# Mutating a minibinder against a tyrosine phosphatase domain protein

The target was a tyrosine specific protein phosphatases domain-containing protein from Alphaproteobacteria.

Target sequence: MGFPDESDASSVRAICARPGGGRVITMGFPGLDTDPRGRAWLNPERLEATLDVAVTAGLRLLLILAQADELPEGAVAYVREASRARRVRALALPIQDYSVPGASFLRAWRRLAPLRQRIFADGQAVGVCCHHGAGRSGVVAAMHLIEAGVEPAAAVSALRAQFAETVENKLQYQWLERYPELLASA

Starting binder: MSNLSPAERRKRAELKILGHLMWRVRFQHKLVFGEPPSEEEIDEAQAILRAAIAAYFDRKEAENA

Predicted starting complex, target first:
């Protein structure tokens, strides 16, 4: 295991084909950078590089999972503007860091199902980002694959093959193992 | 970009890792203790983490020598 190359401007982590069409993309928050004291800021060149990689892979909808208090002031609005310039819809659907989707997230998730399905039917992509692109992004990316019939372990494995940090903790993994049951009872 | 010397690549890697870890310290400290760390606590954490990161790369370089 090696550390990321500092020259890599894009924070796209995984691009996974979805059974039945389309792709799911995980990424760290586009343009998010940190200094050695741990303060965060938004780098415009890295933001554009990330979105351009994702658009080349077919990105049309970006779900922003990071909470506003994790991000520099105005970062969500800036990413929404840069997405809009690329004809990508960006929606904030925050999930608490280190956690799993809650009831309010799942309600919004279900309301967005027709939009997500239309994107996949067109052979295009839905992207997800949190702070790092690993934990919450991994969970929501895996949900897309599981809804398409992929077993939870296989979904996580496919994402981890591209970004080993995908799905950061046991709570998130165990939640994904139960997600098929949640789908059956809905 | 790939023109950087090994020492320059290592320096960049150490600073990047340090920044990511220090962000985690700030965020998790707030969750654990209800408030962000003081700048003195940040100085302490940074010194510890910087030393640990350097030790890792020192060992890997010694193994590859």
């Amino acid at each position: 295991m090696g550390f990321p190359d500092e020259s890599d401007a894009s924070s796209v982590r995984a691009i996974c084909a979805r059974p039945g069409g389309g792709r799911v993309i995980t990424m760290g928050f586009p343009g998010l950078d940190t200094d050695p004291r741990g303060r965060a800021w938004l780098n415009p060149e890295r933001l554009e590089a990330t979105l351009d990689v994702a658009v080349t892979a077919g990105l049309r909808l970006l779900l922003i999972l990071a909470q506003a208090d994790e991000l520099p002031e105005g970062a969500v609005a800036y990413v929404r503007e840069a997405s809009r310039a690329r004809r990508v819809r960006a929606l904030a659907l925050p999930i608490q860091d280190y956690s799993v989707p809650g009831a309010s997230f799942l309600r919004a998730w279900r309301r967005l199902a027709p939009l997500r399905q239309r994107i996949f039917a067109d052979g295009q992509a839905v992207g997800v980002c949190c702070h790092h692109g690993a934990g919450r992004s991994g969970v929501v990316a895996a949900m897309h694959l599981i809804e398409a019939g992929v077993e939870p372990a296989a979904a996580v494995s496919a994402l981890r093959a591209q970004f080993a940090e995908t799905v950061e903790n046991k709570l998130q993994y165990q939640w994904l193992e139960r997600y098929p049951e949640l789908l059956a009872s809905a | 970009m790939s023109n950087l010397s090994p020492a320059e690549r290592r320096k960049r890697a150490e600073l990047k890792i340090l920044g990511h870890l220090m962000w985690r310290v700030r965020f998790q400290h707030k969750l654990v203790f209800g408030e962000p760390p003081s700048e003195e606590e940040i100085d302490e954490a940074q010194a510890i983490l910087r030393a640990a990161i350097a030790a890792y790369f020192d060992r890997k370089e010694a193994e590859n020598a």

All structures and outcomes described here were computed, not measured.

## Mutant 1

The binder received tyrosine in place of Met22 and glutamine in place of Glu39, and was predicted to bind less strongly than the starting design, which served as the baseline. Both original residues had engaged target Arg37, the methionine by packing and the glutamate through a salt bridge. The mutant could not be placed reliably, so crowding and lost charge were only possible explanations.

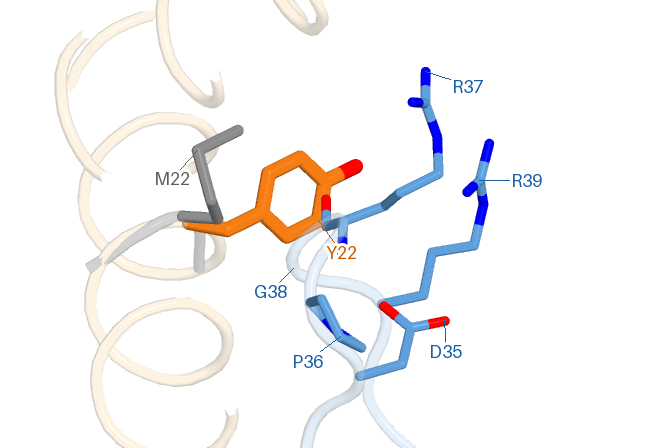
Tyrosine (orange) in place of Met22 (gray), overlaid on the baseline pose near target Pro36, Arg37 and Gly38 (blue). Each close-up shows one of several predicted models, with close polar atoms joined by dashes; the text goes by what most predictions agree on, which may be fewer bonds.

## Mutant 2

With lysine in place of Met1 and glutamate in place of Arg26, the modelled complex was less tight. Met1 had rested against target Ser7, while Arg26 hydrogen-bonded to the backbone of target Arg37, despite like charges on target Arg37 and Arg39. Glutamate cannot donate that bond, which may have mattered, but no dependable pose emerged.

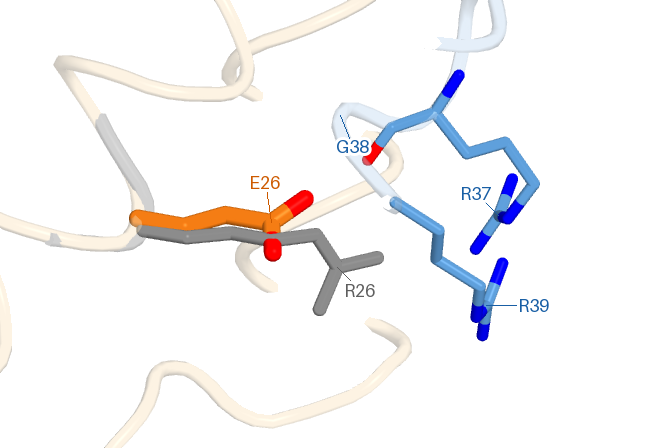
Glutamate in place of Arg26, overlaid on the baseline pose beside target Arg37, Gly38 and Arg39.

## Mutant 3

Incorporating glutamine in place of Gly19 and histidine in place of Trp23 reduced predicted affinity. Gly19 had grazed the target around Pro36, and Trp23 had lain against target Thr34, Gly38, Glu70 and His131. The new arrangement was uncertain: glutamine may have lacked room, or histidine may have covered too little surface.

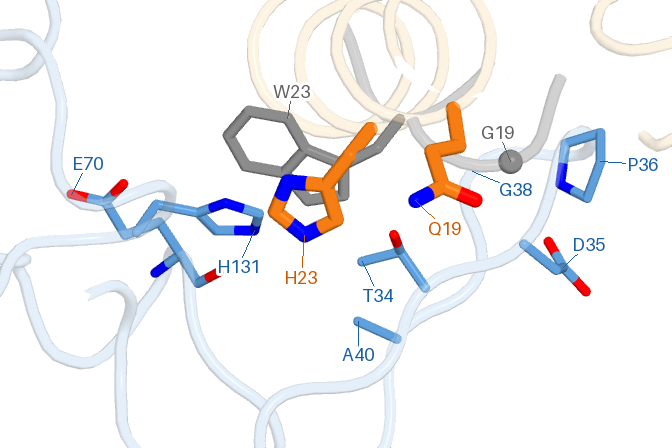
Histidine in place of Trp23 and glutamine in place of Gly19, with target Thr34, Pro36, Glu70 and His131.

## Mutant 4

Isoleucine in place of Phe27 and glutamine in place of Glu39 left the computed interaction about as strong, so the baseline stayed. Gln39 lost the salt bridge to target Arg37. Ile27 kept contact with target Glu70 and reached target Asp97, which also gained contacts with binder Trp23, Arg24 and Gln28. These changes may have cancelled out.

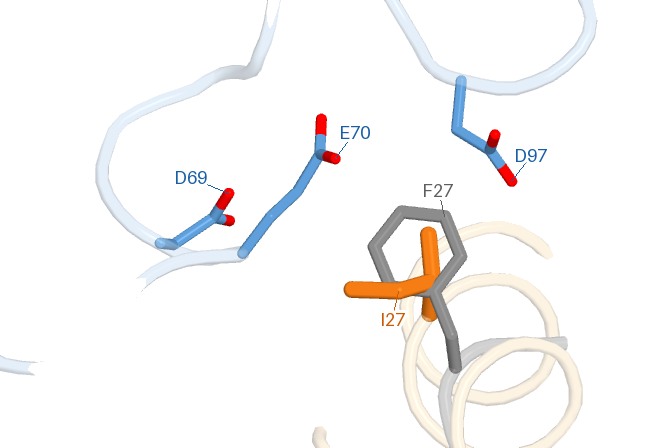
Isoleucine in place of Phe27, with target Asp69, Glu70 and Asp97.

## Mutant 5

A mutant with arginine in place of Ser2 and lysine in place of Trp23 was predicted to bind less strongly. Its placement was unresolved. Because Ser2 had made no lasting target contact, losing tryptophan's broad packing surface seemed the likelier cause.

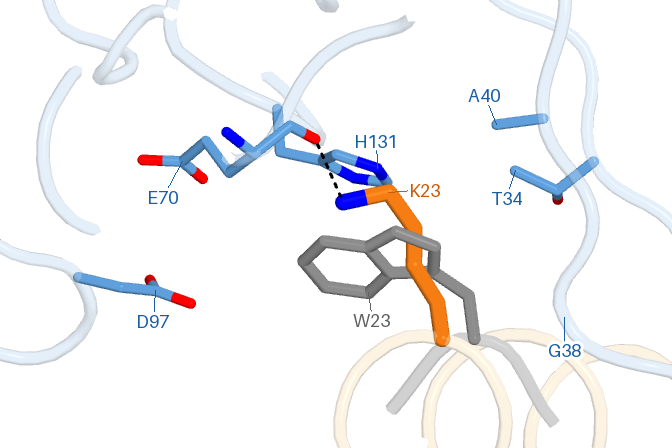
Lysine in place of Trp23, with target Thr34, Glu70, Asp97 and His131.

## Mutant 6

With glutamate in place of Leu15 and arginine in place of His20, the modelled complex was about as tight, and neither mutation was kept. Arg20 preserved histidine's hydrogen bond and packing with target His132 and added a salt bridge to target Glu165. Glu15, however, gave up most of leucine's contact with target Pro36, possibly offsetting that gain.

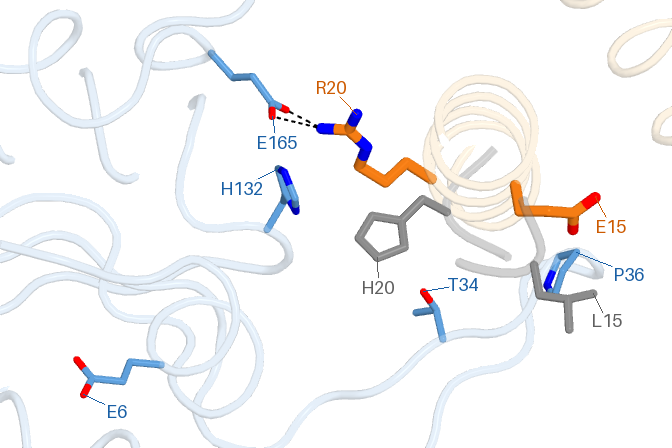
Arginine in place of His20 and glutamate in place of Leu15, with target Pro36, His132 and Glu165.

## Mutant 7

Incorporating arginine in place of His20 and tyrosine in place of Phe27 boosted predicted affinity, and this mutant became the baseline. Arg20 lost the hydrogen bond to target His132 but still lay against it, and formed salt bridges with target Glu165 and Glu168. Tyr27 retained packing with target Glu70, extended it to Asp69, and hydrogen-bonded to target Gln67 and Asp69. A positive charge and a hydroxyl both plausibly suited this acidic surface, though neither mutation was tested alone.

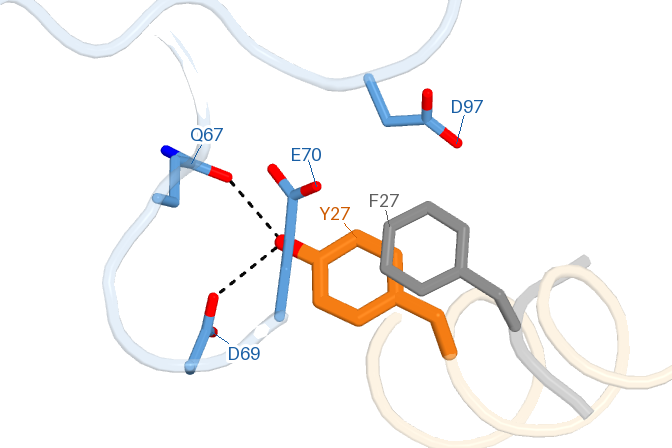
Tyrosine in place of Phe27, with target Gln67, Asp69, Glu70 and Asp97.

## Mutant 8

Leucine in place of Arg26 and phenylalanine in place of Ile42 severely undermined the computed interaction. Arg26 had bonded to the backbone of target Arg37, a residue Ile42 only brushed. Leucine's side chain cannot form that hydrogen bond, and phenylalanine added bulk, but no trustworthy pose distinguished these explanations.

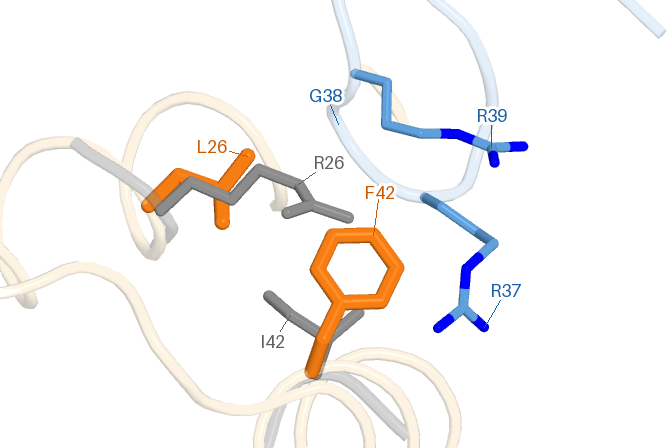
Leucine in place of Arg26 and phenylalanine in place of Ile42, overlaid on the baseline pose near target Arg37, Gly38 and Arg39.

## Mutant 9

Given phenylalanine in place of Leu18 and valine in place of Arg20, the binder was expected to bind far less strongly. Leu18 had only skimmed target Pro36, whereas Arg20 had paired with target Glu165 and Glu168. Short, uncharged valine could not replace those bridges, a plausible cause, although the mutant's geometry remained uncertain.

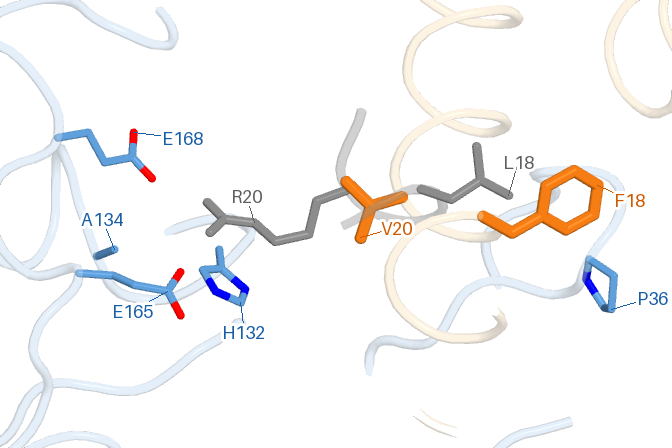
Valine in place of Arg20 and phenylalanine in place of Leu18, with target Pro36, His132, Glu165 and Glu168.

## Mutant 10

With aspartate in place of Leu31 and glutamate in place of Asp43, the modelled complex was much less tight. Leu31 had lacked a consistent target partner, while Asp43 had formed a salt bridge with target Arg37. Glutamate preserved that charge, and without a reliable pose the contacts did not explain the drop.

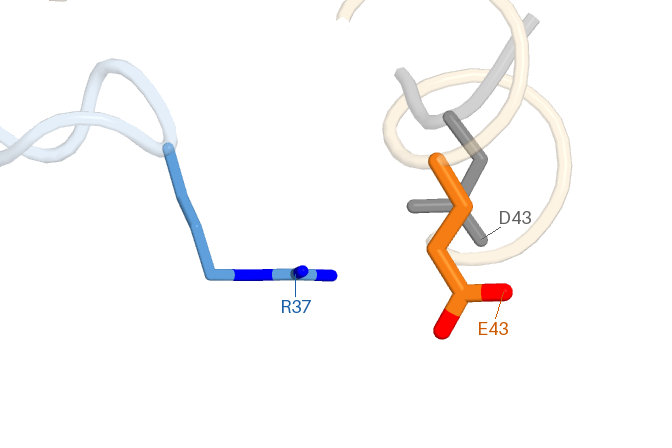
Glutamate in place of Asp43, with target Arg37.

## Mutant 11

Incorporating phenylalanine in place of Met22 and asparagine in place of Arg26 reduced predicted affinity. Asn26 kept a hydrogen bond to the target backbone at Arg37 and added one at Gly38. Phe22, however, lost methionine's close fit against target Pro36 and Arg37, and binder Leu15 also lost its packing there. A flexible side chain may have followed this loop better than a rigid ring.

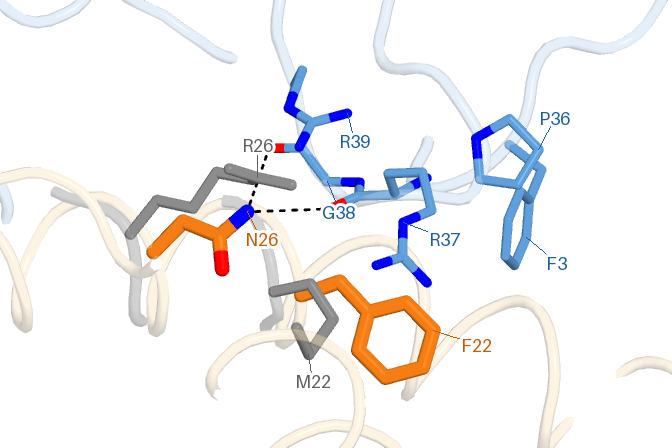
Asparagine in place of Arg26 and phenylalanine in place of Met22, with target Pro36, Arg37 and Gly38.

## Mutant 12

Glutamine in place of Arg20 and phenylalanine in place of Tyr27 undermined the computed interaction. Gln20 lost the salt bridges to target Glu165 and Glu168. Phe27 still lay against target Asp69 and Glu70 but lacked tyrosine's hydrogen bonds. Together, these losses suggested that polar contacts mattered here beyond ring packing.

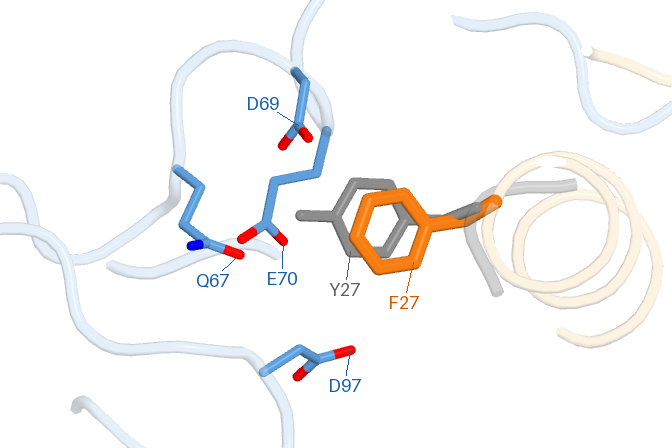
Phenylalanine in place of Tyr27, with target Gln67, Asp69 and Glu70.

## Mutant 13

A mutant carrying serine in place of Arg20 and arginine in place of Trp23 was predicted to bind far less strongly. Ser20 lost hold of target His132, Glu165 and Glu168. Arg23 kept tryptophan's contacts with target His131 and formed salt bridges with target Glu70 and Asp97, but approached the target's positive Arg136. The new bridges apparently could not compensate for the combined losses and repulsion.

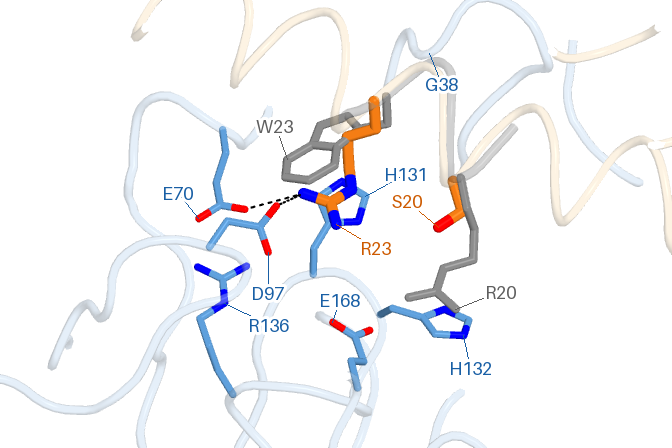
Arginine in place of Trp23 and serine in place of Arg20, with target Glu70, Asp97, His132 and Arg136.

## Mutant 14

With tyrosine in place of Leu15 and methionine in place of Leu18, the modelled complex was about as tight, leaving the baseline unchanged. Tyr15 kept contact with target Pro36 and reached target Phe3, while Met18 settled more closely against the proline. Binder Lys16 lost target Phe3, however, and binder Arg24 lost its bridge to target Glu168, perhaps balancing the gains.

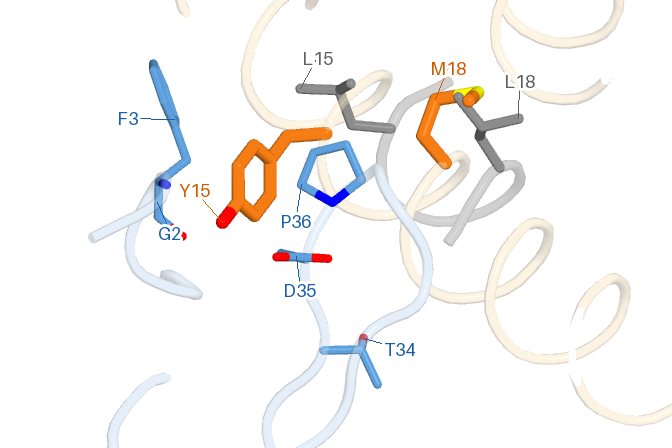
Tyrosine in place of Leu15 and methionine in place of Leu18, with target Phe3 and Pro36.

## Mutant 15

Incorporating glutamate in place of both Arg20 and Gln46 reduced predicted affinity. Position 46 traded a hydrogen bond to the backbone of target Pro36 for a salt bridge with target Arg37. Glu20 lost arginine's contacts with target His132, Glu165 and Glu168, and its negative charge probably suited that acidic patch poorly.

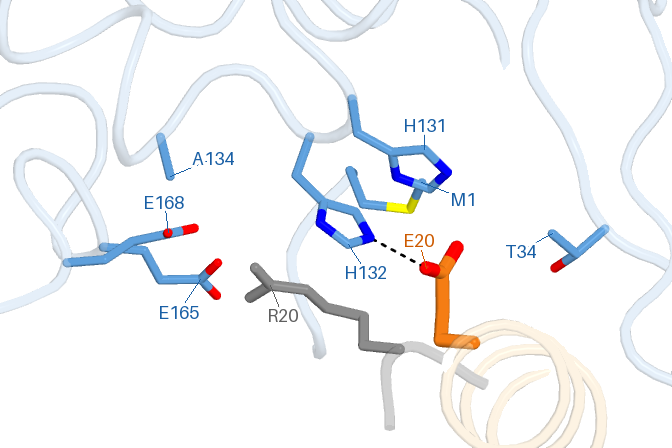
Glutamate in place of Arg20, with target His132, Glu165 and Glu168.

## Mutant 16

Arginine in place of Pro6 and threonine in place of Glu44 greatly reinforced the computed interaction, and both joined the baseline. Neither original residue had made lasting target contact. Thr44 still made none, and Arg6 merely grazed target Phe3.

The pose shifted, however: binder Arg9 and Arg10 took over from Lys16 against target Phe3, and binder Trp23 gained contact with target Gly38. Removing proline may have altered the start of the first helix, but the mutations' own contacts did not explain the gain, and neither could be credited alone.

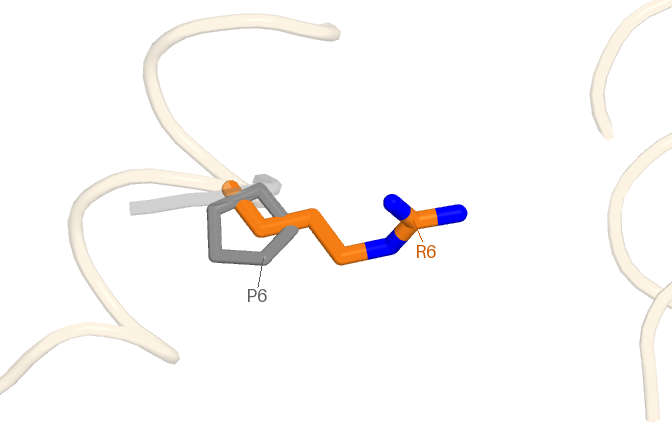
Arginine in place of Pro6, with the old binder overlaid on the new pose and no target residue close enough to draw.

## Mutant 17

With asparagine in place of Ser5 and tryptophan in place of Met22, the binder was expected to bind far less strongly. Ser5 had lacked a regular target partner, while Met22 had fitted against target Pro36 and Arg37. No reliable pose emerged, but a poor fit for bulky rings would agree with the earlier tyrosine and phenylalanine mutants at position 22.

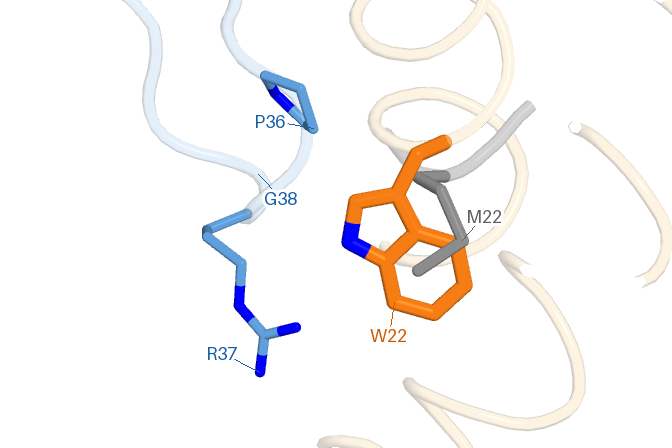
Tryptophan in place of Met22, with target Pro36, Arg37 and Gly38.

## Mutant 18

Asparagine in place of Arg9 and aspartate in place of Glu39 made the modelled complex much less tight. Position 9 lost its packing against target Phe3, as did binder Arg10 and Phe57. Asp39 kept the negative charge but lost the salt bridge to target Arg37. Both replacements were shorter, suggesting that reach mattered at one or both sites.

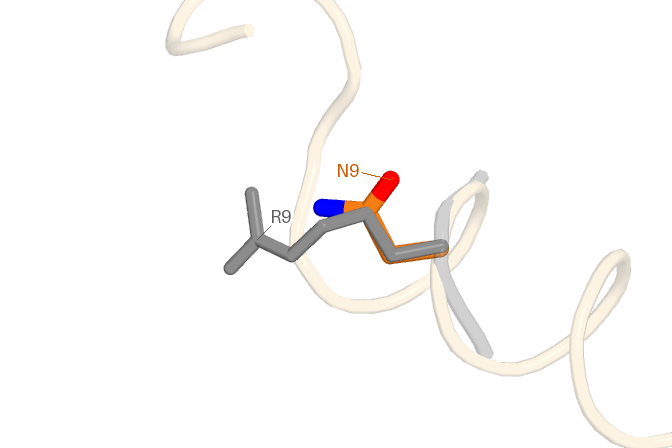
Asparagine in place of Arg9, with the old binder overlaid on the new pose and no target residue close enough to draw.

## The resulting design and the target's preferences

Mutant 16 was the best overall, predicted to bind far more strongly than the starting design. It carried arginine in place of both Pro6 and His20, tyrosine in place of Phe27, and threonine in place of Glu44.

Final binder: MSNLSRAERRKRAELKILGRLMWRVRYQHKLVFGEPPSEEEIDTAQAILRAAIAAYFDRKEAENA

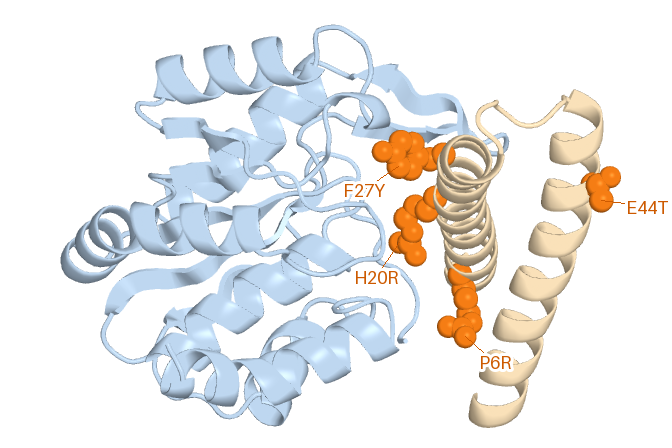
The final complex, with the target pale blue, the binder pale orange and the mutated side chains as orange spheres.

Because mutations came in pairs, preferences at single positions remained inferences. Along the binder's first helix, the predictions favored a long, positive side chain at 20 facing target Glu165, tryptophan at 23 against target Gly38, Glu70, Asp97 and His131, and a hydroxyl-bearing ring at 27 for target Gln67 and Asp69. Binder Arg24, never mutated, bridged to target Asp97 and Glu168.

Around target Pro36 and Arg37, they favored hydrophobic residues at binder positions 15 and 18, flexible methionine at 22, hydrogen-bond donors at 26 and 46, and the acidic pair Glu39 and Asp43. Binder Arg6 and Thr44 were favored together, in a pose that gathered binder Arg9, Arg10 and Phe57 around target Phe3.

The predictions argued against aromatic rings at binder position 22, small or acidic residues at 20, replacing Trp23, and assuming that aspartate and glutamate were interchangeable near target Arg37.